# Mutating a minibinder against a RecO N-terminal domain protein

Target sequence: MSTRIEGIILRKKVLRDSDLMLSVFTLSDGRIKLVQKRALKKPQAEIDLFCRNEFIVAELKDFSLIYQVSGLNLFAGLRQKYELLQNASEAVKTVEKITSTLQPNPELYQLLKNYLETLNKTTDITTLENLKLAWYKAILVNEGIYDGQPITEESFKLQVVNYRG

Starting binder sequence: MKIKIKKKFKTKKSRKEFIEEIIKKGLQFSILDLEGDEIEILYYKDNKEKIKELILETGEKNE

In silico complex, binder last:
């Protein structure tokens, strides 16, 4: 009935009646949809963008219900500086854009996890552009679409669009 | 209890200043969406007036 999964929250959406729908990129089951009942009335720190958690869920037809959440890394540092918050937000949107529902991609999961960990520890924001470009390159290499050309934000976005992610 | 606000700023700079002020003031929030010059956040209901004032202050600085 219930299963245990590890995942990173990519997106949150408010549903009627104070519930949240979460798009969660998991280590083993690809990107899945989770719902937490009464999330706005009983907020938890673990139910936020970027948080890497262990979830206990009940699987239903179109989504899973969250029974329990345990924080593995909340990445609190990402929320202490605008630039970190912005880069982390862009990263999780990128992962949602290039992944398919229920398609496992554990290598991409590790790339996202490592990038968020690096951002979370970053104190010198002048390094962020180079970190982001390296992250983009790692994605393209992992997905098998790196063409060997220098990476810019613009070229990366075109590659993602053409990939049909 | 958290409640939602969605706000479009005149510029990305106004949005940046808003986010930096929330962080500086230690107001707890969570991001639903951060796209272009828009923000959609959840915040604690008790901070509603502070959030509204901060939106106005950061919007006015960029006019």
């Amino acid at each position: 009935m219930s299963t245990r999964i590890e995942g990173i929250i990519l997106r949150k959406k408010v549903l009627r009646d104070s519930d949240l729908m979460l798009s969660v990129f998991t280590l083993s089951d690809g990107r899945i949809k989770l719902v937490q009942k009464r999330a706005l009335k009983k907020p938890q720190a673990e139910i936020d963008l970027f948080c890497r958690n262990e979830f206990i869920v009940a699987e239903l037809k179109d989504f899973s219900l969250i029974y329990q959440v345990s924080g593995l890394n909340l990445f609190a540092g990402l929320r202490q500086k605008y630039e970190l918050l912005q880069n982390a937000s862009e990263a999780v949107k990128t992962v949602e854009k290039i992944t398919s529902t229920l398609q496992p991609n554990p290598e991409l999961y590790q790339l996202l996890k490592n990038y968020l960990e690096t951002l979370n520890k970053t104190t010198d924001i002048t390094t962020l552009e180079n970190l982001k470009l390296a992250w983009y390159k790692a994605i393209l290499v992992n997905e098998g679409i790196y063409d060997g050309q220098p990476i810019t934000e613009e070229s990366f976005k075109l590659q993602v669009v053409n990939y049909r992610g | 209890m958290k409640i939602k606000i969605k706000k479009k700023f005149k510029t990305k700079k106004s949005r940046k200043e808003f986010i930096e002020e929330i962080i500086k003031k230690g107001l707890q929030f969570s991001i639903l969406d951060l796209e272009g010059d828009e923000i959609e956040i959840l915040y604690y209901k008790d901070n509603k007036e502070k959030i509204k004032e901060l939106i106005l202050e950061t919007g006015e600085k960029n006019e």

The target is a DNA replication/recombination mediator RecO N-terminal domain-containing protein from Termititenax, possibly one domain of the full protein. The binder is a 63-residue minibinder with three strands and two helices.

In the starting complex, the binder's first helix lies against the target's helical stretch from Q80 to E83, with several side chains gathered around Y82. The binder's second strand packs on target L49, L85, K12 and V14, and brings the acidic D33 and E35 up to target K93. Its first and third strands meet target L40 and P43.

All structures here are computed, and the effect of each mutation is inferred from how a model rates the interface, so nothing is measured. Each trial mutates the best design so far, called the baseline, and is compared with it.

## Trial 1: I23R and L34H

Our model estimates that I23R with L34H greatly diminishes binding. In the baseline, binder I23 in the first helix packs on target Q80 and K81, while L34 in the second strand makes a backbone hydrogen bond to target K93. The variant cannot be placed reliably, so its contacts are unknown. An arginine beside target K81 could be repelled, and histidine is more polar than leucine, but either mutation could be responsible. Both are discarded.

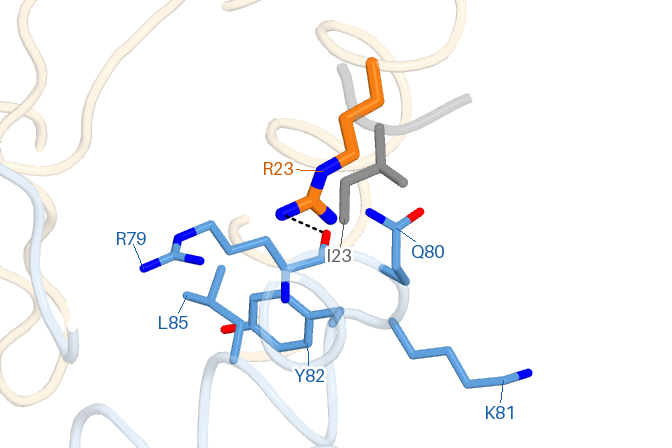
Binder mutation I23R near target Q80, K81 and Y82, with the old side chain in gray, the new one in orange and target residues in blue. These views use one predicted model apiece and draw its polar contacts as dashes; a bond that most other predictions lack is treated as absent in the text.

## Trial 2: I31F and L42M

The I31F and L42M variant's affinity is estimated to be lower than the baseline's. On the binder's second strand, F31 packs on target L49 and L85 as isoleucine does. On the third, M42 keeps the contact with target L40 and also reaches target L20.

Elsewhere, binder L34 gains packing on target L85 but loses its backbone bond to K93, while binder F29 and E20 come away from target L85 and Y82, respectively. The bulkier ring may nudge its neighbors out of position, though the methionine could also contribute. The baseline stays.

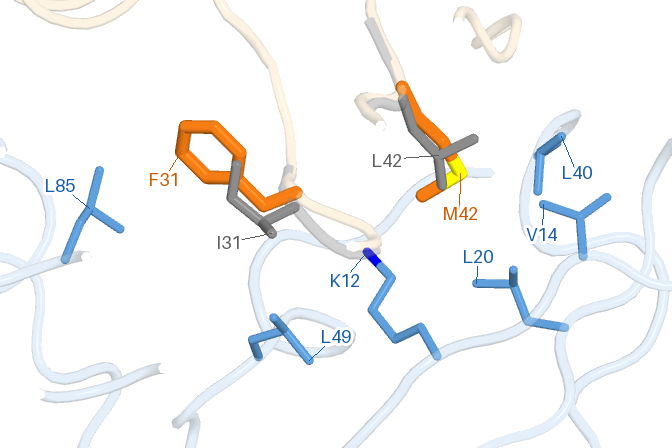
Binder mutations I31F and L42M, with target K12, V14, L20, L40, L49 and L85.

## Trial 3: R15K

The binder carrying R15K is predicted to roughly match the baseline. R15, in the binder's first helix, hydrogen bonds to target Y82, whereas lysine keeps the positive charge and simply packs on that residue. Binder L34 trades its bond to target K93 for packing on L85, and binder E20 leaves Y82. The arginine's hydrogen bond appears replaceable, but without a gain R15K is not adopted.

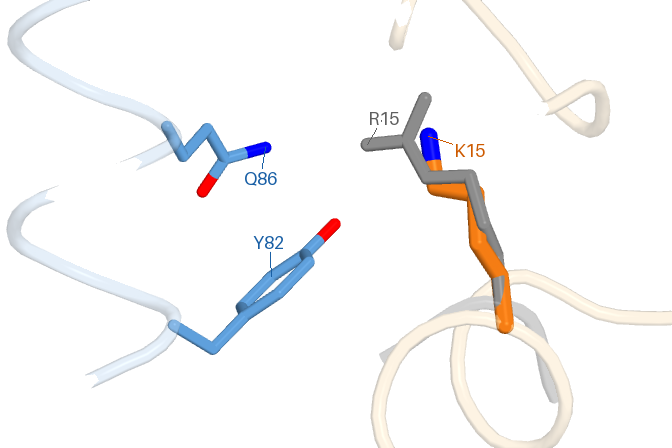
Binder mutation R15K beside target Y82 and Q86.

## Trial 4: K2N and F29Y

Predicted binding under K2N and F29Y is preserved. Position 2, in the binder's first strand, keeps its backbone-to-backbone hydrogen bond with target L40, which needs no particular side chain. The asparagine still touches target P43 and now packs on L40 too.

In a binder loop, F29 packs on target L85, while tyrosine, with its added hydroxyl, bonds to the backbone of target R79 instead. Binder L34 picks up L85, and E20 loses target Y82. These exchanges may cancel out, and neither mutation is kept.

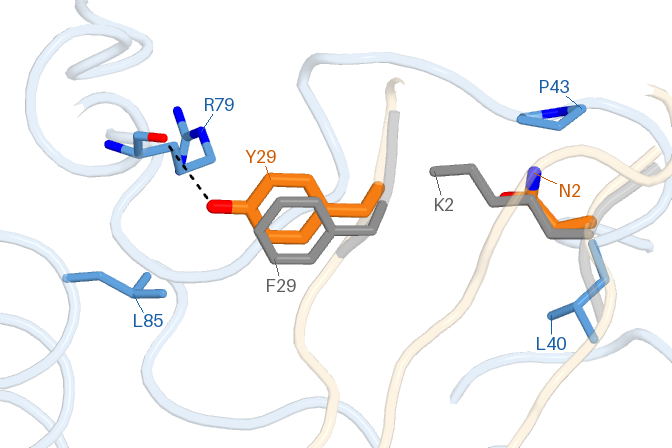
Binder mutations K2N and F29Y, with target L40, P43, R79 and L85.

## Trial 5: E20Q and S30G

For E20Q with S30G, the predicted call is sharply reduced binding. Binder E20, in the first helix, packs on target Y82 close to the like charge of E83, so a neutral glutamine might seem helpful. Binder S30, in the second strand, hydrogen bonds to target K12. Glycine removes that hydroxyl and tends to destabilize strands, a plausible cause of the loss. However, the model finds no dependable arrangement for the complex, and the two effects cannot be separated. The baseline is unchanged.

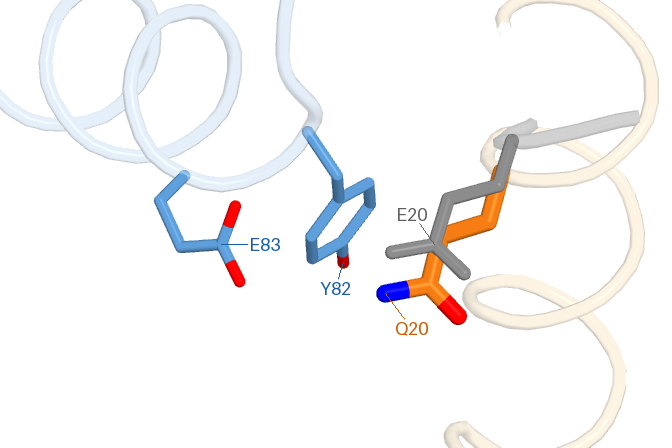
Binder mutation E20Q beside target Y82 and E83.

## Trial 6: T58V

Relative to the baseline, T58V raises predicted affinity. Position 58 lies in the binder's second helix, and neither threonine nor valine makes lasting contact with the target. The one new contact is elsewhere, between binder L42 and target L20. Replacing a hydroxyl with a methyl group might improve the binder's internal packing, but the contacts do not establish this. T58V joins the baseline.

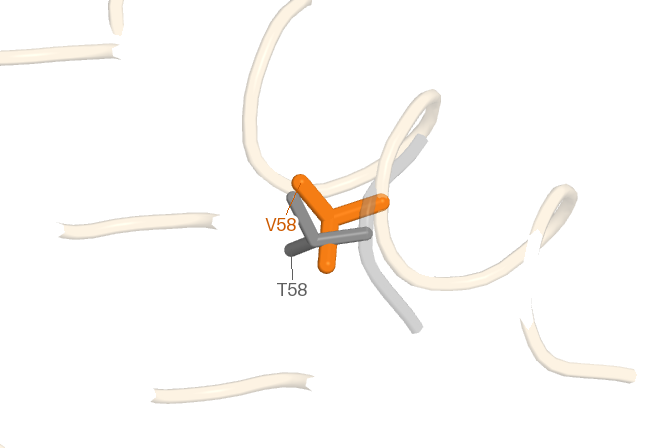
Binder mutation T58V, with no target residue close enough to draw.

## Trial 7: K16L

Our model estimates that K16L severely weakens binding. Binder K16, in the first helix, does two jobs: it packs on target Y82 and forms a salt bridge with target E83. Leucine could supply packing but has no charge, and the variant has no reliable bound position.

Because this mutation stands alone, the loss can be assigned to position 16. The likely reason is the missing salt bridge, which would also leave binder E20 facing target E83 without that positive charge nearby. The lysine stays.

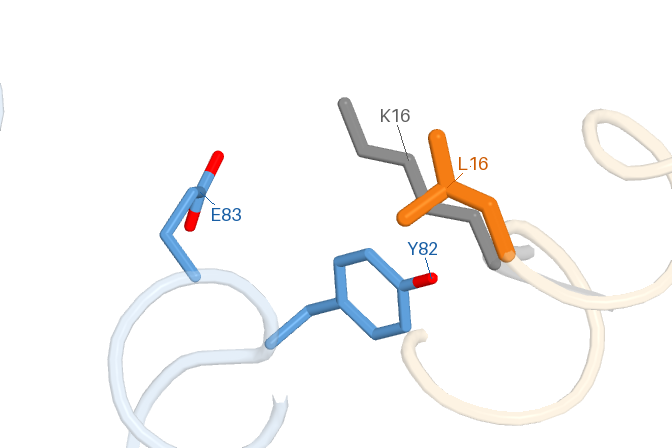
Binder mutation K16L beside target Y82 and E83.

## Trial 8: E20L and I23G

The E20L and I23G variant's affinity is estimated to be far below the baseline's, and the model cannot settle on how it docks. Both positions are in the binder's first helix. Leucine removes the charge near target Y82 and E83, while glycine removes the side chain that packs on target Q80 and K81 and is itself poor at supporting a helix. Both substitutions of I23 so far accompany large losses, suggesting that its packing matters, although each has a partner mutation. Neither change is retained.

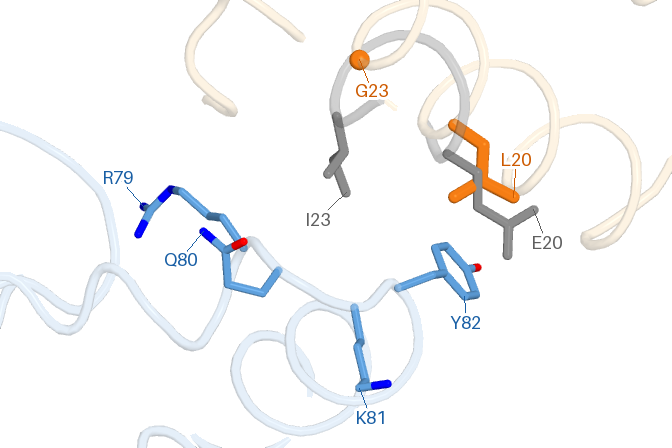
Binder mutations E20L and I23G, with target R79, Q80, K81 and Y82.

## Trial 9: E35D and L42N

The binder carrying E35D and L42N is predicted to underperform the baseline by a wide margin. On the binder's second strand, the shorter D35 still forms the salt bridge with target K93. On the third, the polar N42 loses leucine's packing on target L20 and L40.

Binder position 2 also loses its backbone bond to target L40, R15 its bond to Y82, and L32 its packing on V14. New packing of binder F29 on target R79 and L34 on L85 does not appear to compensate. The lost hydrophobic contact at position 42 is the likelier cause, though it is not isolated. Both mutations are dropped.

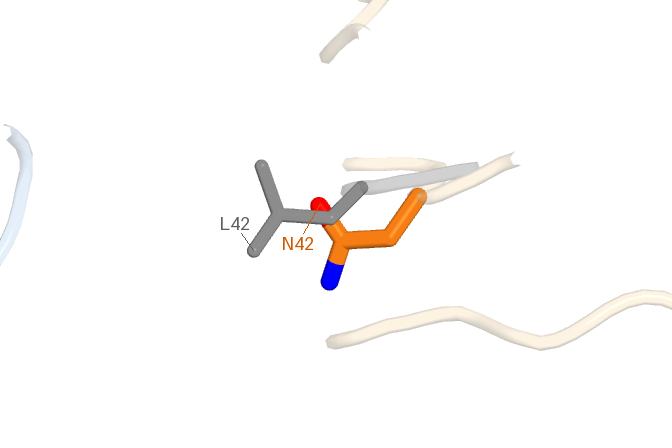
Binder mutation L42N, with the old binder laid onto the new pose and no target residue close enough to draw.

## Trial 10: K12E and I41M

Predicted binding under K12E and I41M is greatly improved. The binder's K12, in its first helix, has no steady contact with the target, whereas glutamate hydrogen bonds to target Q86. A carboxylate is a good acceptor for a glutamine amide, and the swap also reduces the positive charge in a lysine-rich stretch of the binder.

Position 41, in the binder's third strand, stays off the target with either side chain. Elsewhere, binder S30 gains a hydrogen bond to target D48, and L42 loses target L20. K12E offers the more visible explanation, but an indirect effect of I41M cannot be excluded. Both enter the baseline.

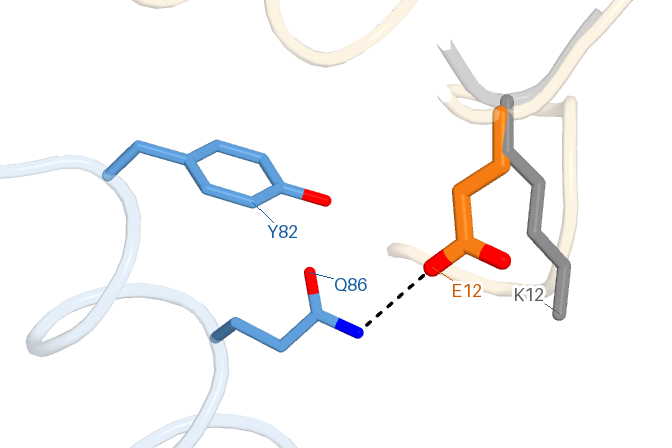
Binder mutation K12E beside target Y82 and Q86.

## Trial 11: R15M and I19M

For R15M with I19M, the predicted call is little change in binding. In the current baseline, binder R15 hydrogen bonds to target Y82 and Q86. Methionine gives up those bonds and packs on Y82, and M19, one helical turn along, packs on Y82 as isoleucine does. Binder L34 gains contact with that tyrosine while E20 loses it. The aromatic ring seems to accept different nonpolar neighbors here. The baseline stands.

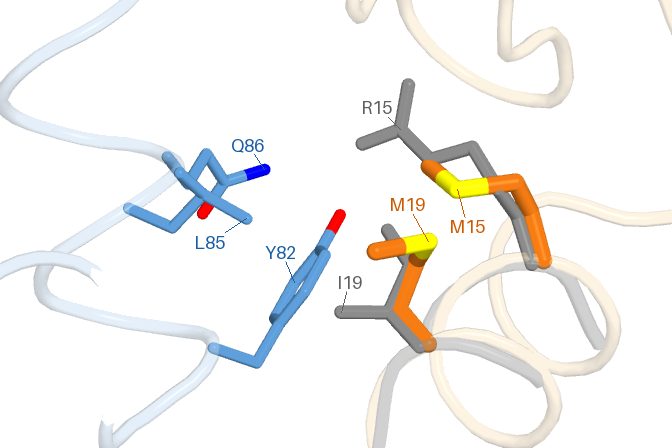
Binder mutations R15M and I19M, with target Y82, L85 and Q86.

## Trial 12: E12D and L42A

Against the baseline, E12D with L42A lowers predicted affinity steeply. Both mutations shorten a binder side chain. D12 loses the hydrogen bond to target Q86 and only grazes Y82, while A42 makes just marginal contact with target L40. Binder S30 loses its bond to target D48, although the I31 backbone gains one. Insufficient reach at either position could explain the result, and position 42 echoes the loss of packing seen with asparagine. Neither mutation is kept.

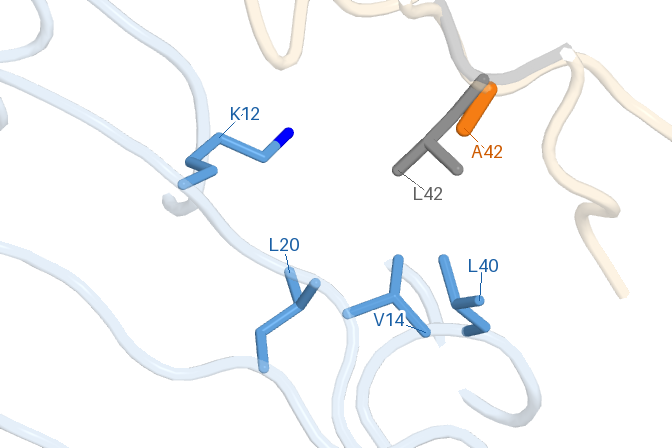
Binder mutation L42A, with target K12, V14, L20 and L40.

## Trial 13: K2L and I31V

Our model estimates that K2L with I31V boosts binding. Binder L2 keeps the backbone bond with target L40 and the packing on P43, and adds side-chain packing on L40. Binder V31, smaller than isoleucine but also well suited to a strand, still packs on target L49 and L85.

Leucine is a natural partner for the nonpolar L40 and P43. Yet asparagine makes the same contacts in trial 4 without a net gain, so any benefit may depend on hydrophobic character, or may come from the valine. Both mutations are carried forward.

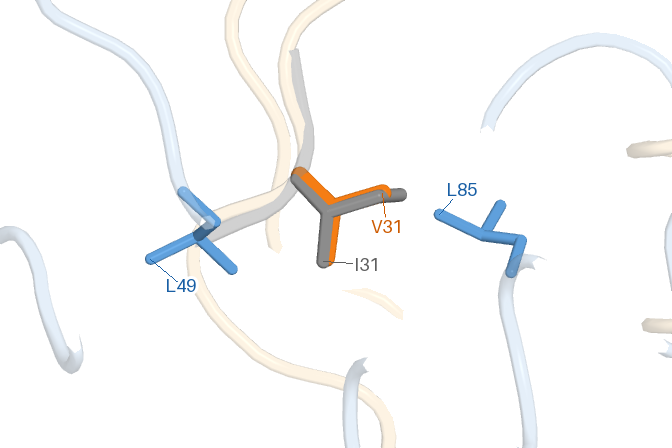
Binder mutation I31V beside target L49 and L85.

## Trial 14: I19V

The I19V variant's affinity is estimated to be close to the baseline's. Valine at this position in the binder's first helix still packs on target Y82, and no other contact changes. The extra carbon of isoleucine seems to contribute little, and I19V is not adopted.

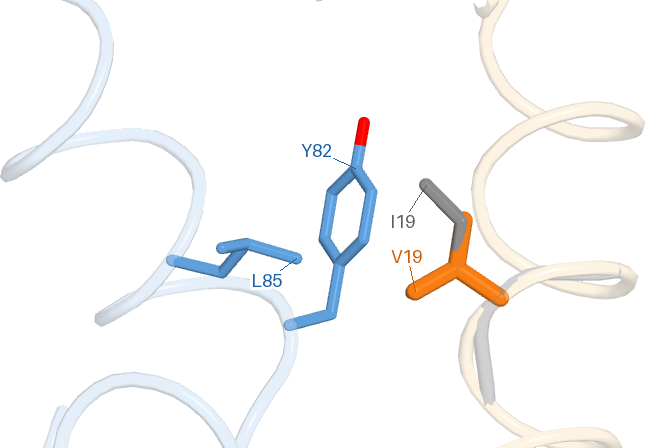
Binder mutation I19V beside target Y82 and L85.

## Trial 15: S14A and I19V

The binder carrying S14A and I19V is predicted to perform about as well as the baseline. V19 again packs on target Y82, while position 14, in the same binder helix, has no persistent target contact as serine or alanine. Since I19V alone is neutral, S14A appears to add little, even though alanine generally favors helices. The baseline remains.

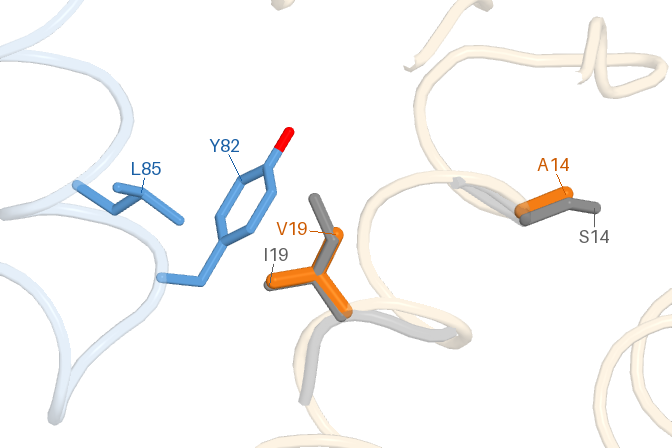
Binder mutations S14A and I19V, with target Y82 and L85.

## Trial 16: R15L and K52M

Predicted binding under R15L and K52M is essentially preserved. Binder L15 loses the hydrogen bond to target Y82 and makes no steady contact in its place. Position 52, in the binder's second helix, is off the interface before and after.

Binder E12 now bonds to target Y82, I19 packs on L85, and L34 packs on Q86, while E20 leaves Y82. These adjustments may cover for the arginine, which again looks dispensable. Neither mutation is taken up.

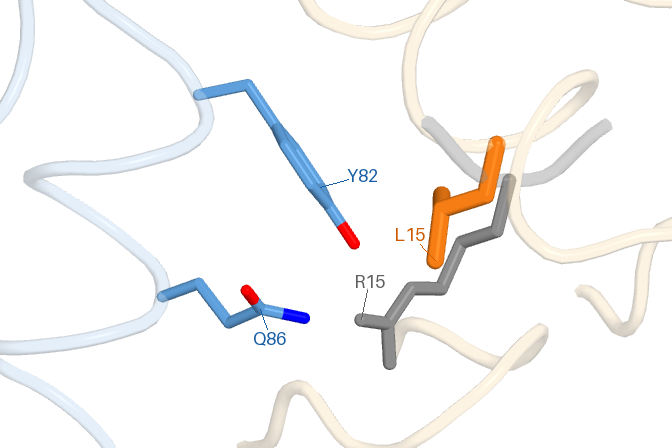
Binder mutation R15L beside target Y82 and Q86.

## Trial 17: E20D

For E20D, the predicted call is no appreciable effect on binding. The shorter aspartate in the binder's first helix only brushes target Y82 and no longer sits close to target E83. Lost packing and reduced repulsion may offset each other, or both may be minor. This trial keeps the negative charge, so it cannot tell us whether removing it contributes to the losses in trials 5 and 8. E20 stays.

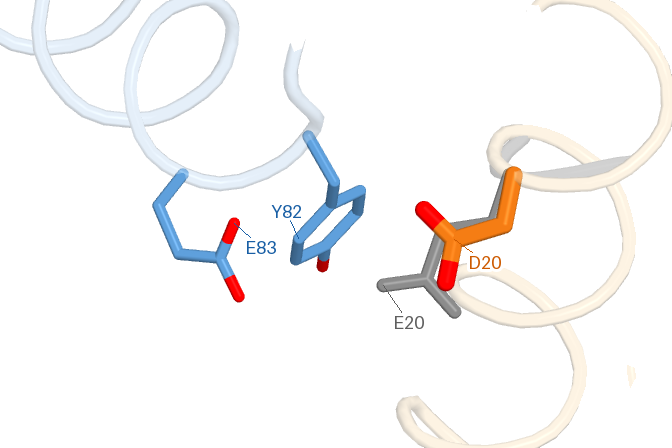
Binder mutation E20D beside target Y82 and E83.

## Trial 18: D46E

Compared with the baseline, D46E leaves predicted affinity about level. Position 46 sits in a binder loop, where neither acid holds a contact with the target. A slightly longer side chain of the same charge has little to alter there, and the mutation is not kept.

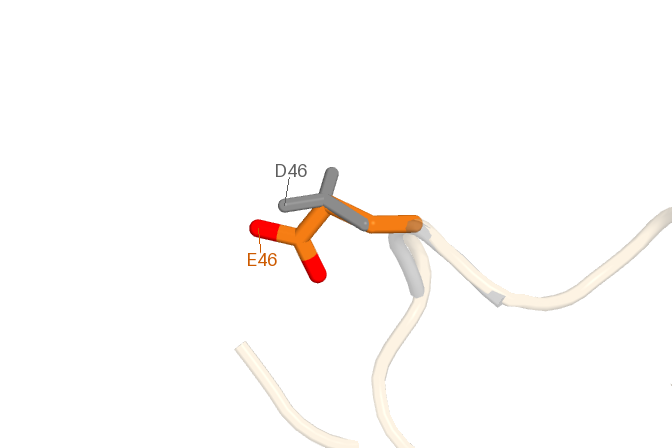
Binder mutation D46E, with no target residue close enough to draw.

## The final design

The best design is the one from trial 13, carrying K2L, K12E, I31V, I41M and T58V.

Final binder sequence: MLIKIKKKFKTEKSRKEFIEEIIKKGLQFSVLDLEGDEIEMLYYKDNKEKIKELILEVGEKNE

It is predicted to bind far better than the starting design, and its interface is modelled with confidence. In this complex, binder K4 also packs on target V14, and L34 on L85. The bond between binder E12 and target Q86 is not a steady feature, so that explanation for trial 10 remains tentative.

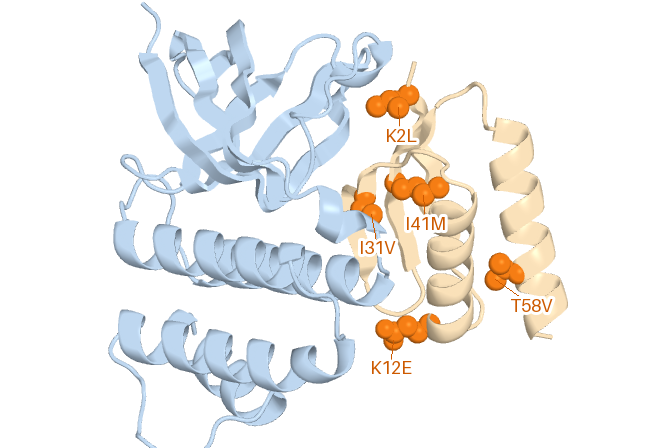
The whole final complex, with the target in pale blue, the binder in pale orange and side chains that differ from the start as orange spheres.

## What this target wants from a binder

Around target Y82 and E83, the predictions favor a helix with lysine at binder position 16, which both packs and pairs its charge. Replacing it with leucine is the clearest single change to avoid. They also favor glutamate at 12, near target Q86, and isoleucine at 23, against Q80 and K81, though both preferences rest on paired mutations. Position 15 is permissive, 19 accepts several nonpolar side chains, and 20 accepts either acid.

Along the strands, the predictions favor leucines at binder positions 2 and 42 against target L40, with the backbone bond at position 2 intact, and a compact branched residue at 31 against target L49 and L85. The best design also keeps S30 for target K12 and D48, and D33, the L34 backbone and E35 for target K93. Off the interface, it carries V58, favored on its own, and M41, which arrives together with E12.

The predictions argue against small or polar residues at binder position 42, glycine at 23 or 30, arginine at 23, histidine at 34 and a bulky ring at 31. Each of these appears only alongside another mutation, so they are cautions rather than isolated effects.